Q: The target is a Dabb family protein from Microbacteriaceae: MTLRHIVSWKLAETDPELNRQQRRAIADALETLPALIPEILRLEVGSNIRESDTAHDVVLVADYADEAALDAYIVHPEHEKVAAFVRGLAASRVSVDYLV

The starting antibody Fv, numbered sequentially along each chain: VH: EVQLQQSGPELVQPGASVKISCKTSGYISKYDLIHWVKQSHGKSLEWIGGIVPGYGFTSYKQSFKDKATLTVDKSSSTAYMELNSLTSEDSAVYYCATTNLDYWGQGTLVTVSA VL: DILLTQSPAILSVSPGERVSFSCRASQSFDNYLHWFQQRINGSPRLLIEYTSKLASGIPSRFSGSGSGTDFTLTINSVESEDIADYYCQQDENWPWTFGSGTKLEIK

A model of the two together, with the target as the first chain:
């Protein structure tokens, strides 16, 4: 049984080209974490391709063994650095955690 | 450990512009930000915006989008904030701070003469 | 915008007393609530991050707690160097906001 952690962000940047650059930078930053944080079983970052009033811009999908592993990831210094970078660019964030 | 050293106090006339510097020392990754915060006399702190020096990405609180311009000179590890069209309401201490607001500059007093 | 309301505006206590600072948010959010100390003529100093995590170099007499809309900073035994203004701040939702502050006075 695996815990799946999904986080979705809407970026503050409204210029389409700058927004796409920020999505790439966020994905690059998040993608450094699996090599640094062994609790991450799987990590995928997606960029939104369908624009709408309800659409966000970037999604993280990641898997952990259990809630303890997710908690260890959340407080990990490398995660905290990346999370702060994303918060500096993102206007809003939503998340879902569930068992698969 | 990161240290932030800001430029000195400014006394300016209404309608002028001012450019405040914030020099960082210590390690800064390409994902780090420099944030700017305003504190008017007798009032709380107000976030202005931030810049990611590694990419040049900027973020602004809506009320400051037409007031402040954030730039960086990576070769000197110095971030800048320019405030334009100054009024007495812009008189404040302005701070720079690192990504998590964990390291702060000493503040720069800007006084706009009446 | 998320409004952070700190009360009371002034706390006056004797050295060695336990004191608690209240920060109430206008809407619920996760643990992205942080506390800052600002001494007279000083820069803000991060005390507590993520509701309860003690920042580097901060004495253990400081602690944080709370969830939802109600957050608390506590000084277990107040010392004279703790005379300062204290601010809560959230960085979960833009614009990032600070509370109005609570001044700590020592009798």
């Amino acid at each position: 049984m695996t815990l799946r952690h999904i986080v979705s962000w809407k970026l503050a940047e409204t210029d389409p080209e700058l927004n796409r650059q920020q999505r790439r930078a966020i994905a690059d930053a998040l993608e450094t974490l699996p090599a640094l944080i062994p609790e991450i079983l799987r990590l995928e970052v997606g960029s939104n391709i369908r624009e709408s009033d309800t659409a966000h811009d970037v999604v993280l999908v990641a898997d952990y063994a259990d809630e303890a592993a997710l908690d260890a990831y959340i407080v990990h210094p490398e995660h905290e650095k990346v999370a702060a970078f994303v918060r500096g660019l993102a206007a809003s964030r939503v998340s879902v955690d569930y068992l698969v | 450990e990161v240290q932030l050293q800001q430029s000195g106090p400014e006394l300016v006339q209404p309608g002028a512009s001012v450019k405040i510097s914030c020099k960082t020392s210590g390690y800064i990754s390409k994902y780090d930000l420099i944030h700017w915060v305003k504190q008017s006399h007798g009032k709380s702190l107000e976030w202005i915006g931030g810049i990611v020096p590694g990419y040049g990405f900027t973020s602004y609180k809506q009320s400051f989008k037409d007031k402040a311009t954030l730039t960086v000179d990576k070769s000197s590890s110095t971030a800048y904030m320019e405030l334009n069209s100054l009024t007495s309401e812009d008189s404040a201490v302005y701070y720079c701070a690192t990504t998590n607001l964990d390291y702060w500059g000493q503040g720069t007093l800007v006084t706009v003469s009446a | 915008d998320i409004l952070l309301t700190q009360s009371p505006a002034i706390l006056s206590v004797s050295p060695g007393e336990r004191v608690s600072f209240s920060c109430r948010a206008s809407q619920s959010f996760d643990n992205y609530l942080h506390w800052f100390q600002q001494r007279i003529n000083g820069s803000p100093r991060l005390l507590i991050e993520y509701t309860s995590k003690l920042a580097s170099g901060i004495p253990s007499r400081f602690s944080g707690s709370g969830s939802g809309t109600d957050f608390t900073l506590t000084i277990n035994s107040v010392e004279s160097e703790d005379i300062a203004d204290y601010y809560c701040q959230q960085d979960e939702n833009w614009p990032w906001t600070f509370g109005s502050g609570t001044k700590l006075e020592i009798k």

A: All structures and binding outcomes here are computed predictions, not measurements.

Q: What does VL N93Y do?

A: Predicted affinity is essentially unchanged. In CDR-L3, Asn93 only grazes target Ala91, whereas tyrosine rests against target Ser92. Nearby, VL Trp94 and Trp96 lose some packing across target Gly88 to Ala90, which may cancel the gain. The parent is kept.

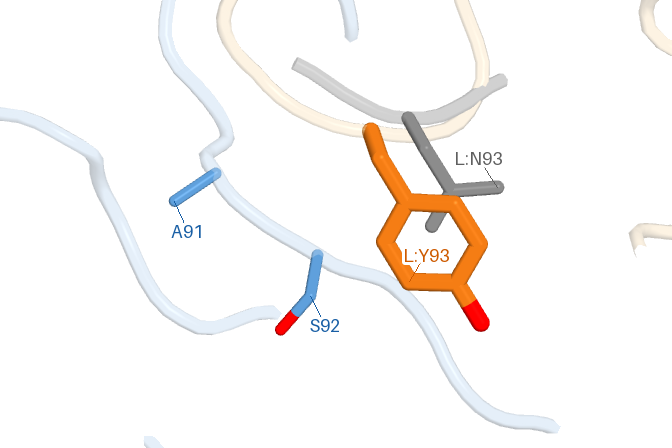
VL N93Y beside target Ala91 and Ser92, with the old side chain gray, the new one orange and target residues blue. Only one of the repeated predictions is pictured each time, with dashes for its possible hydrogen bonds; the text counts only contacts that most of the models share.

Q: And VL K53R?

A: This substitution is predicted to improve binding, and the variant becomes the parent. Both lysine and arginine form a salt bridge from CDR-L2 to target Glu80. Arginine's broad guanidinium group may meet the carboxylate more favorably, but the contacts alone do not explain the gain, since hydrogen bonds to target Arg87 and Gly88 disappear elsewhere.

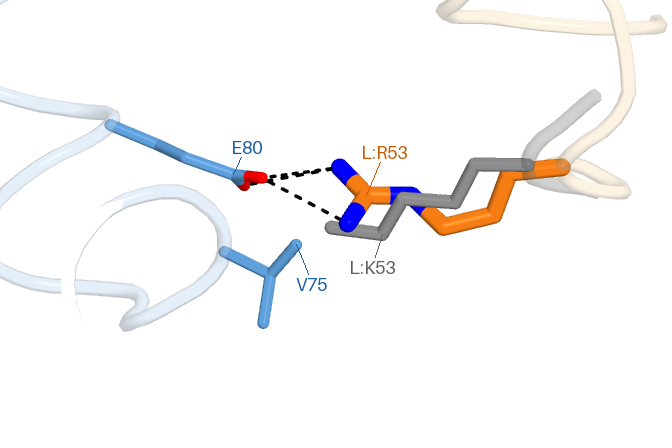
VL K53R with target Val75 and Glu80.

Q: How do VH Y31H, V52K, F57T and T58Y fare together?

A: The variant ranks far lower and is dropped. In CDR-H1, His31 gives up tyrosine's contact with target Phe85 and hydrogen-bonds to target Thr32 and Glu78. In CDR-H2, Lys52 puts a charge beside that same Phe85, Thr57 keeps only target Leu89 of phenylalanine's partners, and the Tyr58 backbone bonds to target Gln22. The pose shifts, and the new polar contacts seem a poor trade for nonpolar packing.

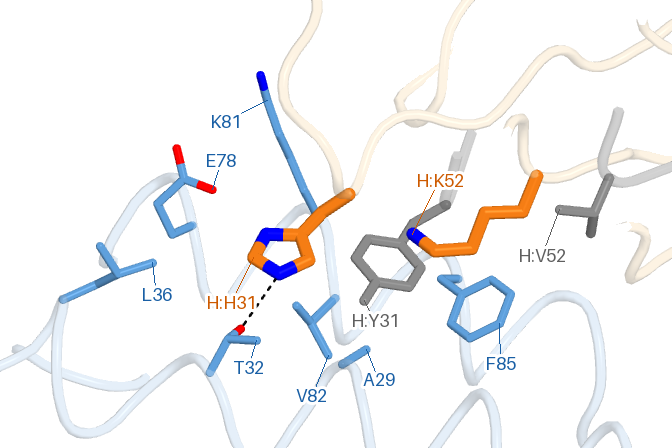
VH Y31H and V52K amid target Ala29, Thr32, Glu78, Lys81 and Phe85.

Q: What about VH F57S alone?

A: Predicted affinity decreases sharply, so the parent stands. VH Phe57 spans target Gln21, Gln22, Ala25 and Leu89, while serine reaches only Gln22, and the pose shifts. This single substitution suggests that the large ring helps seat the antibody.

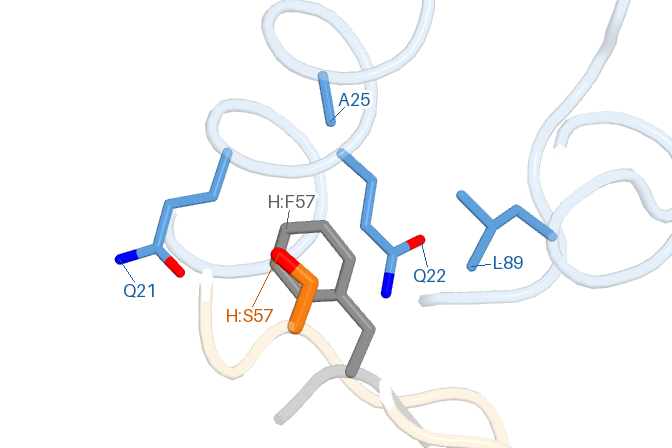
VH F57S with target Gln21, Gln22, Ala25 and Leu89.

Q: What happens with VH S29H, Y31D and Y55G plus VL D91E?

A: The combination is expected to reduce affinity greatly and is discarded. No reliable binding arrangement emerges, so the new contacts are unknown. In the parent, VH Ser29 skims target Lys81, VH Tyr31 and Tyr55 cover target Ala29, Phe85 and Ala25, and VL Asp91 pairs with target Arg87. Stripping both rings from a nonpolar patch is a plausible cause, though no substitution is isolated.

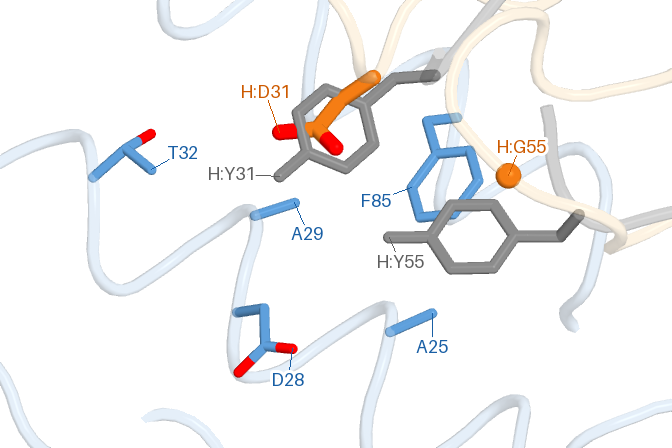
VH Y31D and Y55G near target Ala25, Ala29 and Phe85.

Q: And VH Y31F and T99S with VL Y50L and W96L?

A: This variant ranks much lower, leaving the parent in place. VH Phe31 retains tyrosine's partners and adds target Asp28, but the smaller replacements recede. VH Ser99 in CDR-H3 loosens against target Ala84, VL Leu50 hardly reaches target Glu80, and VL Leu96 loses target Arg87. VL Glu49 also sits near the like-charged Glu80. Thinner packing probably contributes.

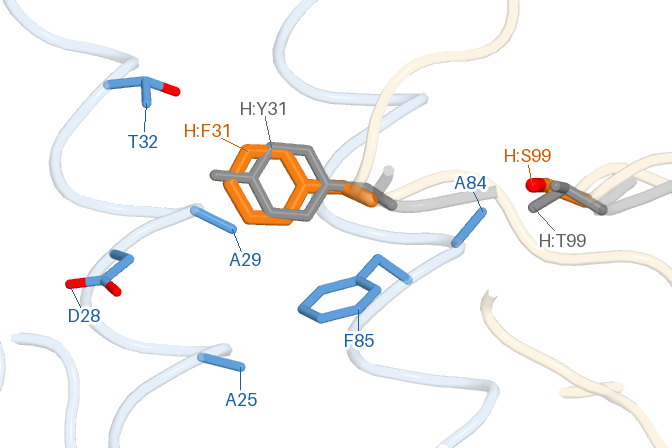
VH Y31F and T99S with target Asp28, Ala29, Ala84 and Phe85.

Q: What comes of VH Y31W and Y55F?

A: Predicted binding holds about level, and the parent stays. VH Trp31 still covers target Ala29 and Phe85 and adds Asp28, while VH Phe55 meets target Ala25 as tyrosine does. These sites appear to accept other aromatic rings without needing the hydroxyls.

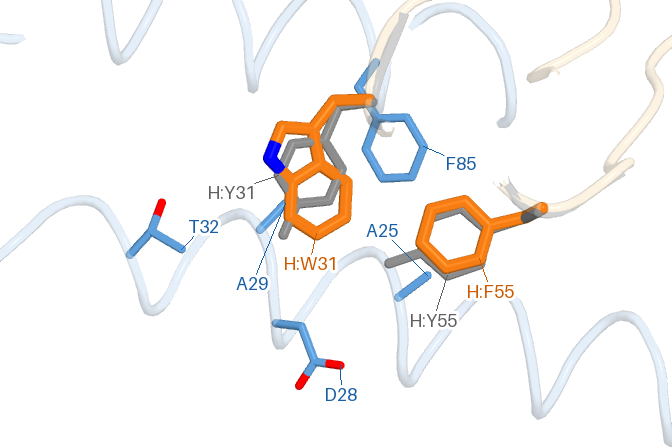
VH Y31W and Y55F beside target Ala25, Asp28, Ala29 and Phe85.

Q: What about VH S29D and Y31P with VL R53K and D91S?

A: They are predicted to impair binding severely and are not kept. The antibody's placement is too uncertain to assign contacts. The variant removes the VH ring over target Phe85 and the VL charge paired with target Arg87, and restores lysine opposite target Glu80. Proline may also distort CDR-H1, but these effects cannot be separated.

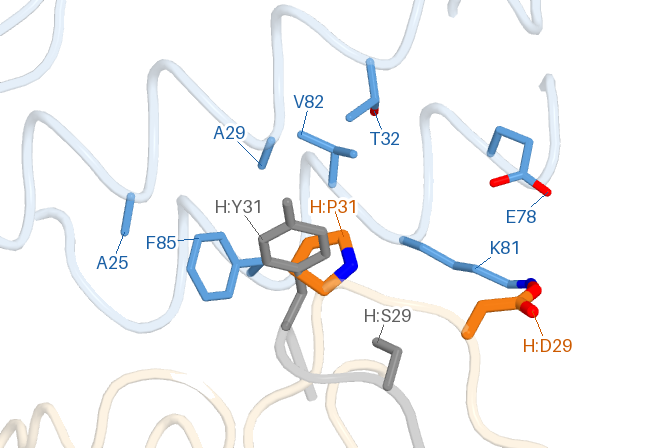
VH Y31P and S29D near target Ala29, Glu78, Lys81 and Phe85.

Q: How does VH T58R with VL R53I compare?

A: Predicted affinity decreases, so the parent is retained. VH Arg58, like threonine, only brushes target Glu13. Uncharged VL Ile53 cannot pair with target Glu80 and makes no lasting contact. The lost salt bridge is the likelier cause, despite new contacts between VL Tyr50 and target Arg87.

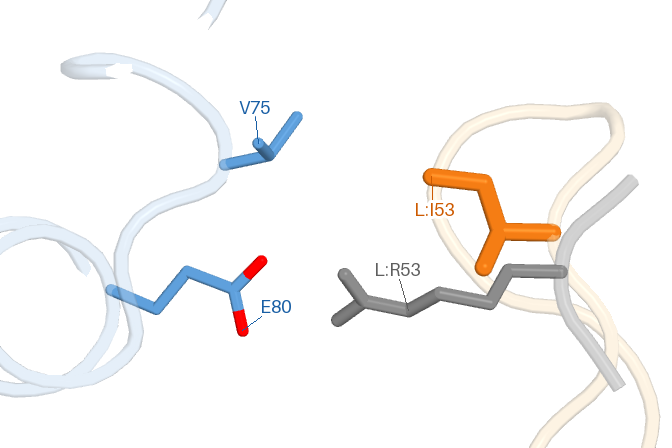
VL R53I with target Val75 and Glu80.

Q: And VH L33I, Y55Q and S59T with VL W96L?

A: The variant ranks lower and is set aside. VH Ile33 keeps target Phe85 but loses Gly88, VH Gln55 only skims target Ala25 and Phe85, and VH Thr59 stays as marginal as serine. VL Leu96 again falls short of target Arg87. Several small packing losses may add up.

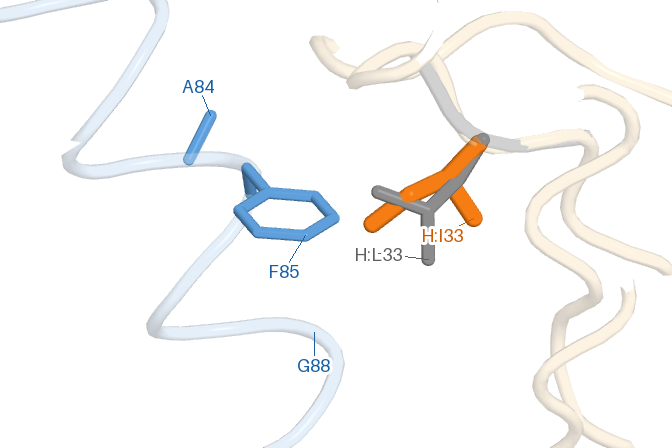
VH L33I beside target Ala84, Phe85 and Gly88.

Q: What do VH Y31F, Y55E and S59I do with VL R53K?

A: They are expected to reduce affinity substantially, so the parent remains. VH Phe31 adds target Asp28 and Thr32, and VH Ile59 reaches target Ala12 and Leu89, but VH Phe57 loses Leu89. VH Glu55 leaves target Ala25, a poor partner for a carboxylate. VL Lys53 still pairs with target Glu80, though it undoes the earlier predicted gain, and VL Glu49 lies close to that acid.

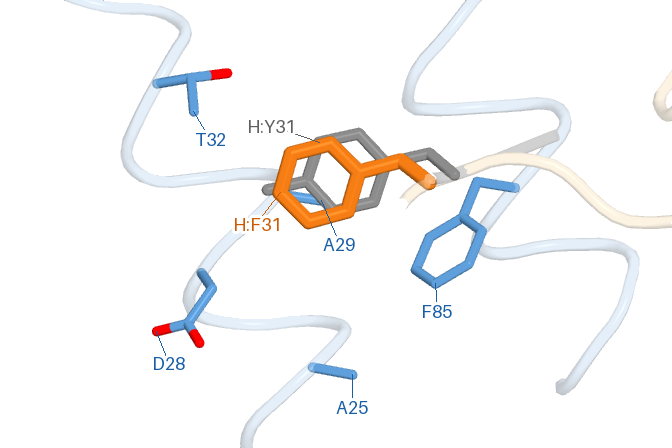
VH Y31F with target Asp28, Ala29, Thr32 and Phe85.

Q: What about VH G54A with VL W94V?

A: Predicted affinity increases, and this variant becomes the parent. VH position 54 makes no stable contact either way. VL Trp94 lies against target Ala12 and Ala91, whereas valine settles against Gly88 and Ala90 and forms a backbone-to-backbone hydrogen bond with Ala90. VL Trp96 and VH Ser59 also bond to the backbone of target Arg87 and Gly88, respectively. The smaller residue may let CDR-L3 fit more closely, although an indirect effect of VH Ala54 is possible.

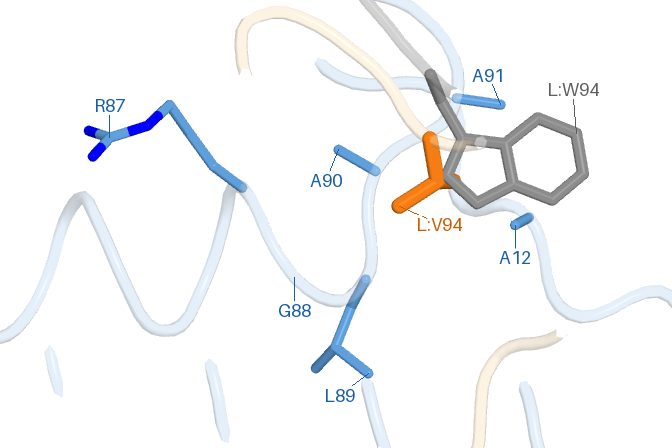
VL W94V with target Ala12, Gly88, Ala90 and Ala91.

Q: And VL N93V?

A: The ranking hardly moves, and the parent is unchanged. Valine keeps asparagine's contact with target Ala91 and adds Ser92, while VL Asp91 loses packing against target Arg87. As with tyrosine, reaching Ser92 brings no clear predicted benefit.

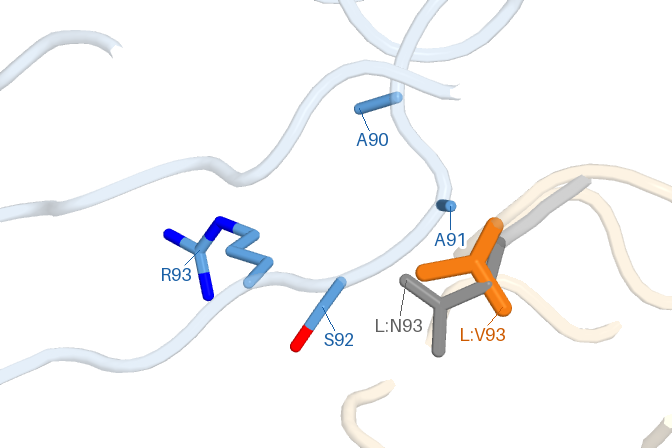
VL N93V beside target Ala91 and Ser92.

Q: How do VL V94L and W96F fare?

A: They leave predicted affinity about the same and are not adopted. VL Leu94 preserves the backbone bond to target Ala90 and adds Leu89. VL Phe96 still touches target Arg87 but, lacking the indole NH, loses the hydrogen bond, as well as contact with Gly88. VH Leu33 also leaves target Phe85. Gains and losses may balance.

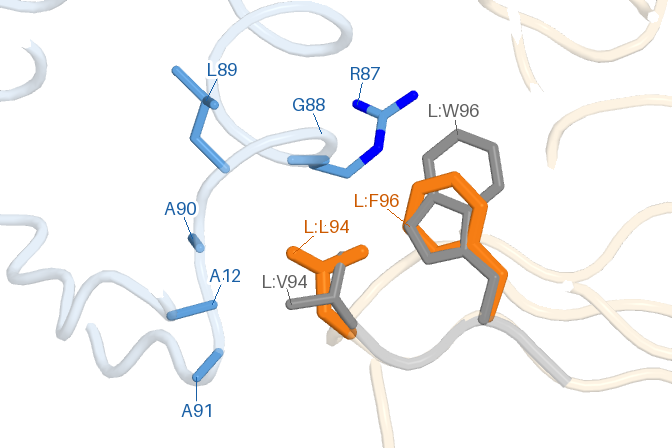
VL V94L and W96F along target Arg87 to Ala91.

Q: What about VH S29N and L33H with VL E92D and W96F?

A: This set is expected to enhance affinity and becomes the parent. VH Asn29 reaches target Lys81, which serine does not. VH His33 keeps leucine's contact with target Gly88, adds Leu89 and hydrogen-bonds to the Phe85 backbone. VL Asp92 retains glutamate's salt bridge to target Arg93 and adds a hydrogen bond through its own backbone. VL Phe96 lies against target Arg87 and Gly88 without tryptophan's hydrogen bond. The added polar contacts plausibly help, but no substitution can take sole credit.

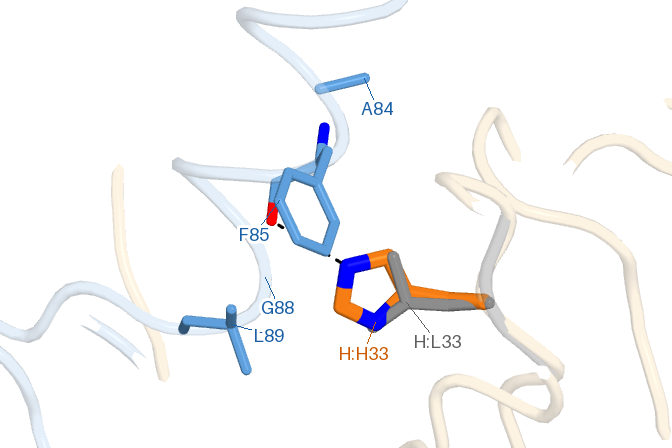
VH L33H with target Ala84, Phe85, Gly88 and Leu89.

Q: And VL Y32E?

A: Predicted binding is little changed, so the parent is kept. In CDR-L1, Tyr32 lies against target Arg87 and Arg93. Glutamate keeps the Arg87 contact and forms a salt bridge with Arg93, but VL Asp30 loses its own bridge to that arginine. One acid seems simply to replace another.

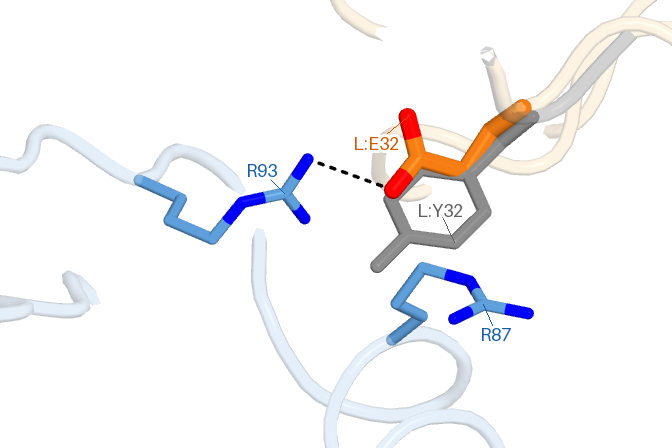
VL Y32E with target Arg87 and Arg93.

Q: Which design is best overall?

A: The last parent, carrying VH S29N, L33H and G54A and VL K53R, E92D, W94V and W96F. It ranks far higher than the start, with a confidently predicted interface.

Its sequence is: VH: EVQLQQSGPELVQPGASVKISCKTSGYINKYDHIHWVKQSHGKSLEWIGGIVPAYGFTSYKQSFKDKATLTVDKSSSTAYMELNSLTSEDSAVYYCATTNLDYWGQGTLVTVSA VL: DILLTQSPAILSVSPGERVSFSCRASQSFDNYLHWFQQRINGSPRLLIEYTSRLASGIPSRFSGSGSGTDFTLTINSVESEDIADYYCQQDDNVPFTFGSGTKLEIK

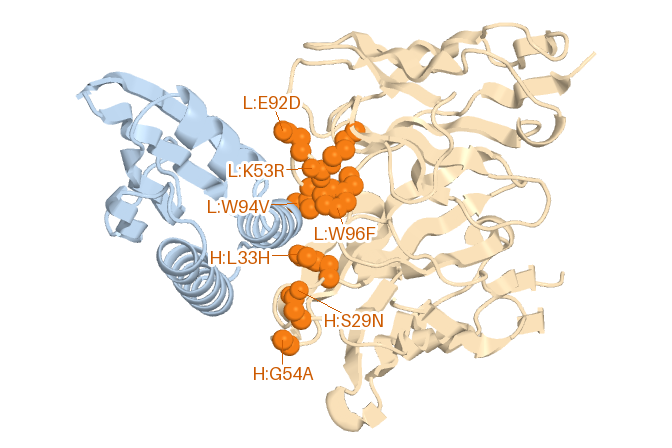
The final complex, with the target pale blue, the binder pale orange and side chains that differ from the start as orange spheres.

Q: What does this target want from a binder?

A: The predictions favor aromatic rings at VH 31, 55 and 57, covering the helical surface around target Ala25, Ala29, Phe85 and Leu89. The evidence is most direct for VH Phe57. Beside them, VH His33 and Ser59 supply hydrogen bonds to the target backbone.

On VL, the predictions favor complementary charges: Arg53 for target Glu80, Asp91 for target Arg87, and Asp30 and Asp92 for target Arg93. Valine or leucine at VL 94 allows backbone pairing with target Ala90, and an aromatic at VL 96 maintains contact with target Arg87. VL 93 tolerates varied side chains.

The predictions disfavor a small polar residue at VH 57 and lysine in place of VL Arg53. With less certainty, because these come in combinations, they also argue against nonaromatic residues at VH 31 and 55, leucine at VL 96, and removing the charges that face target Glu80 and Arg87.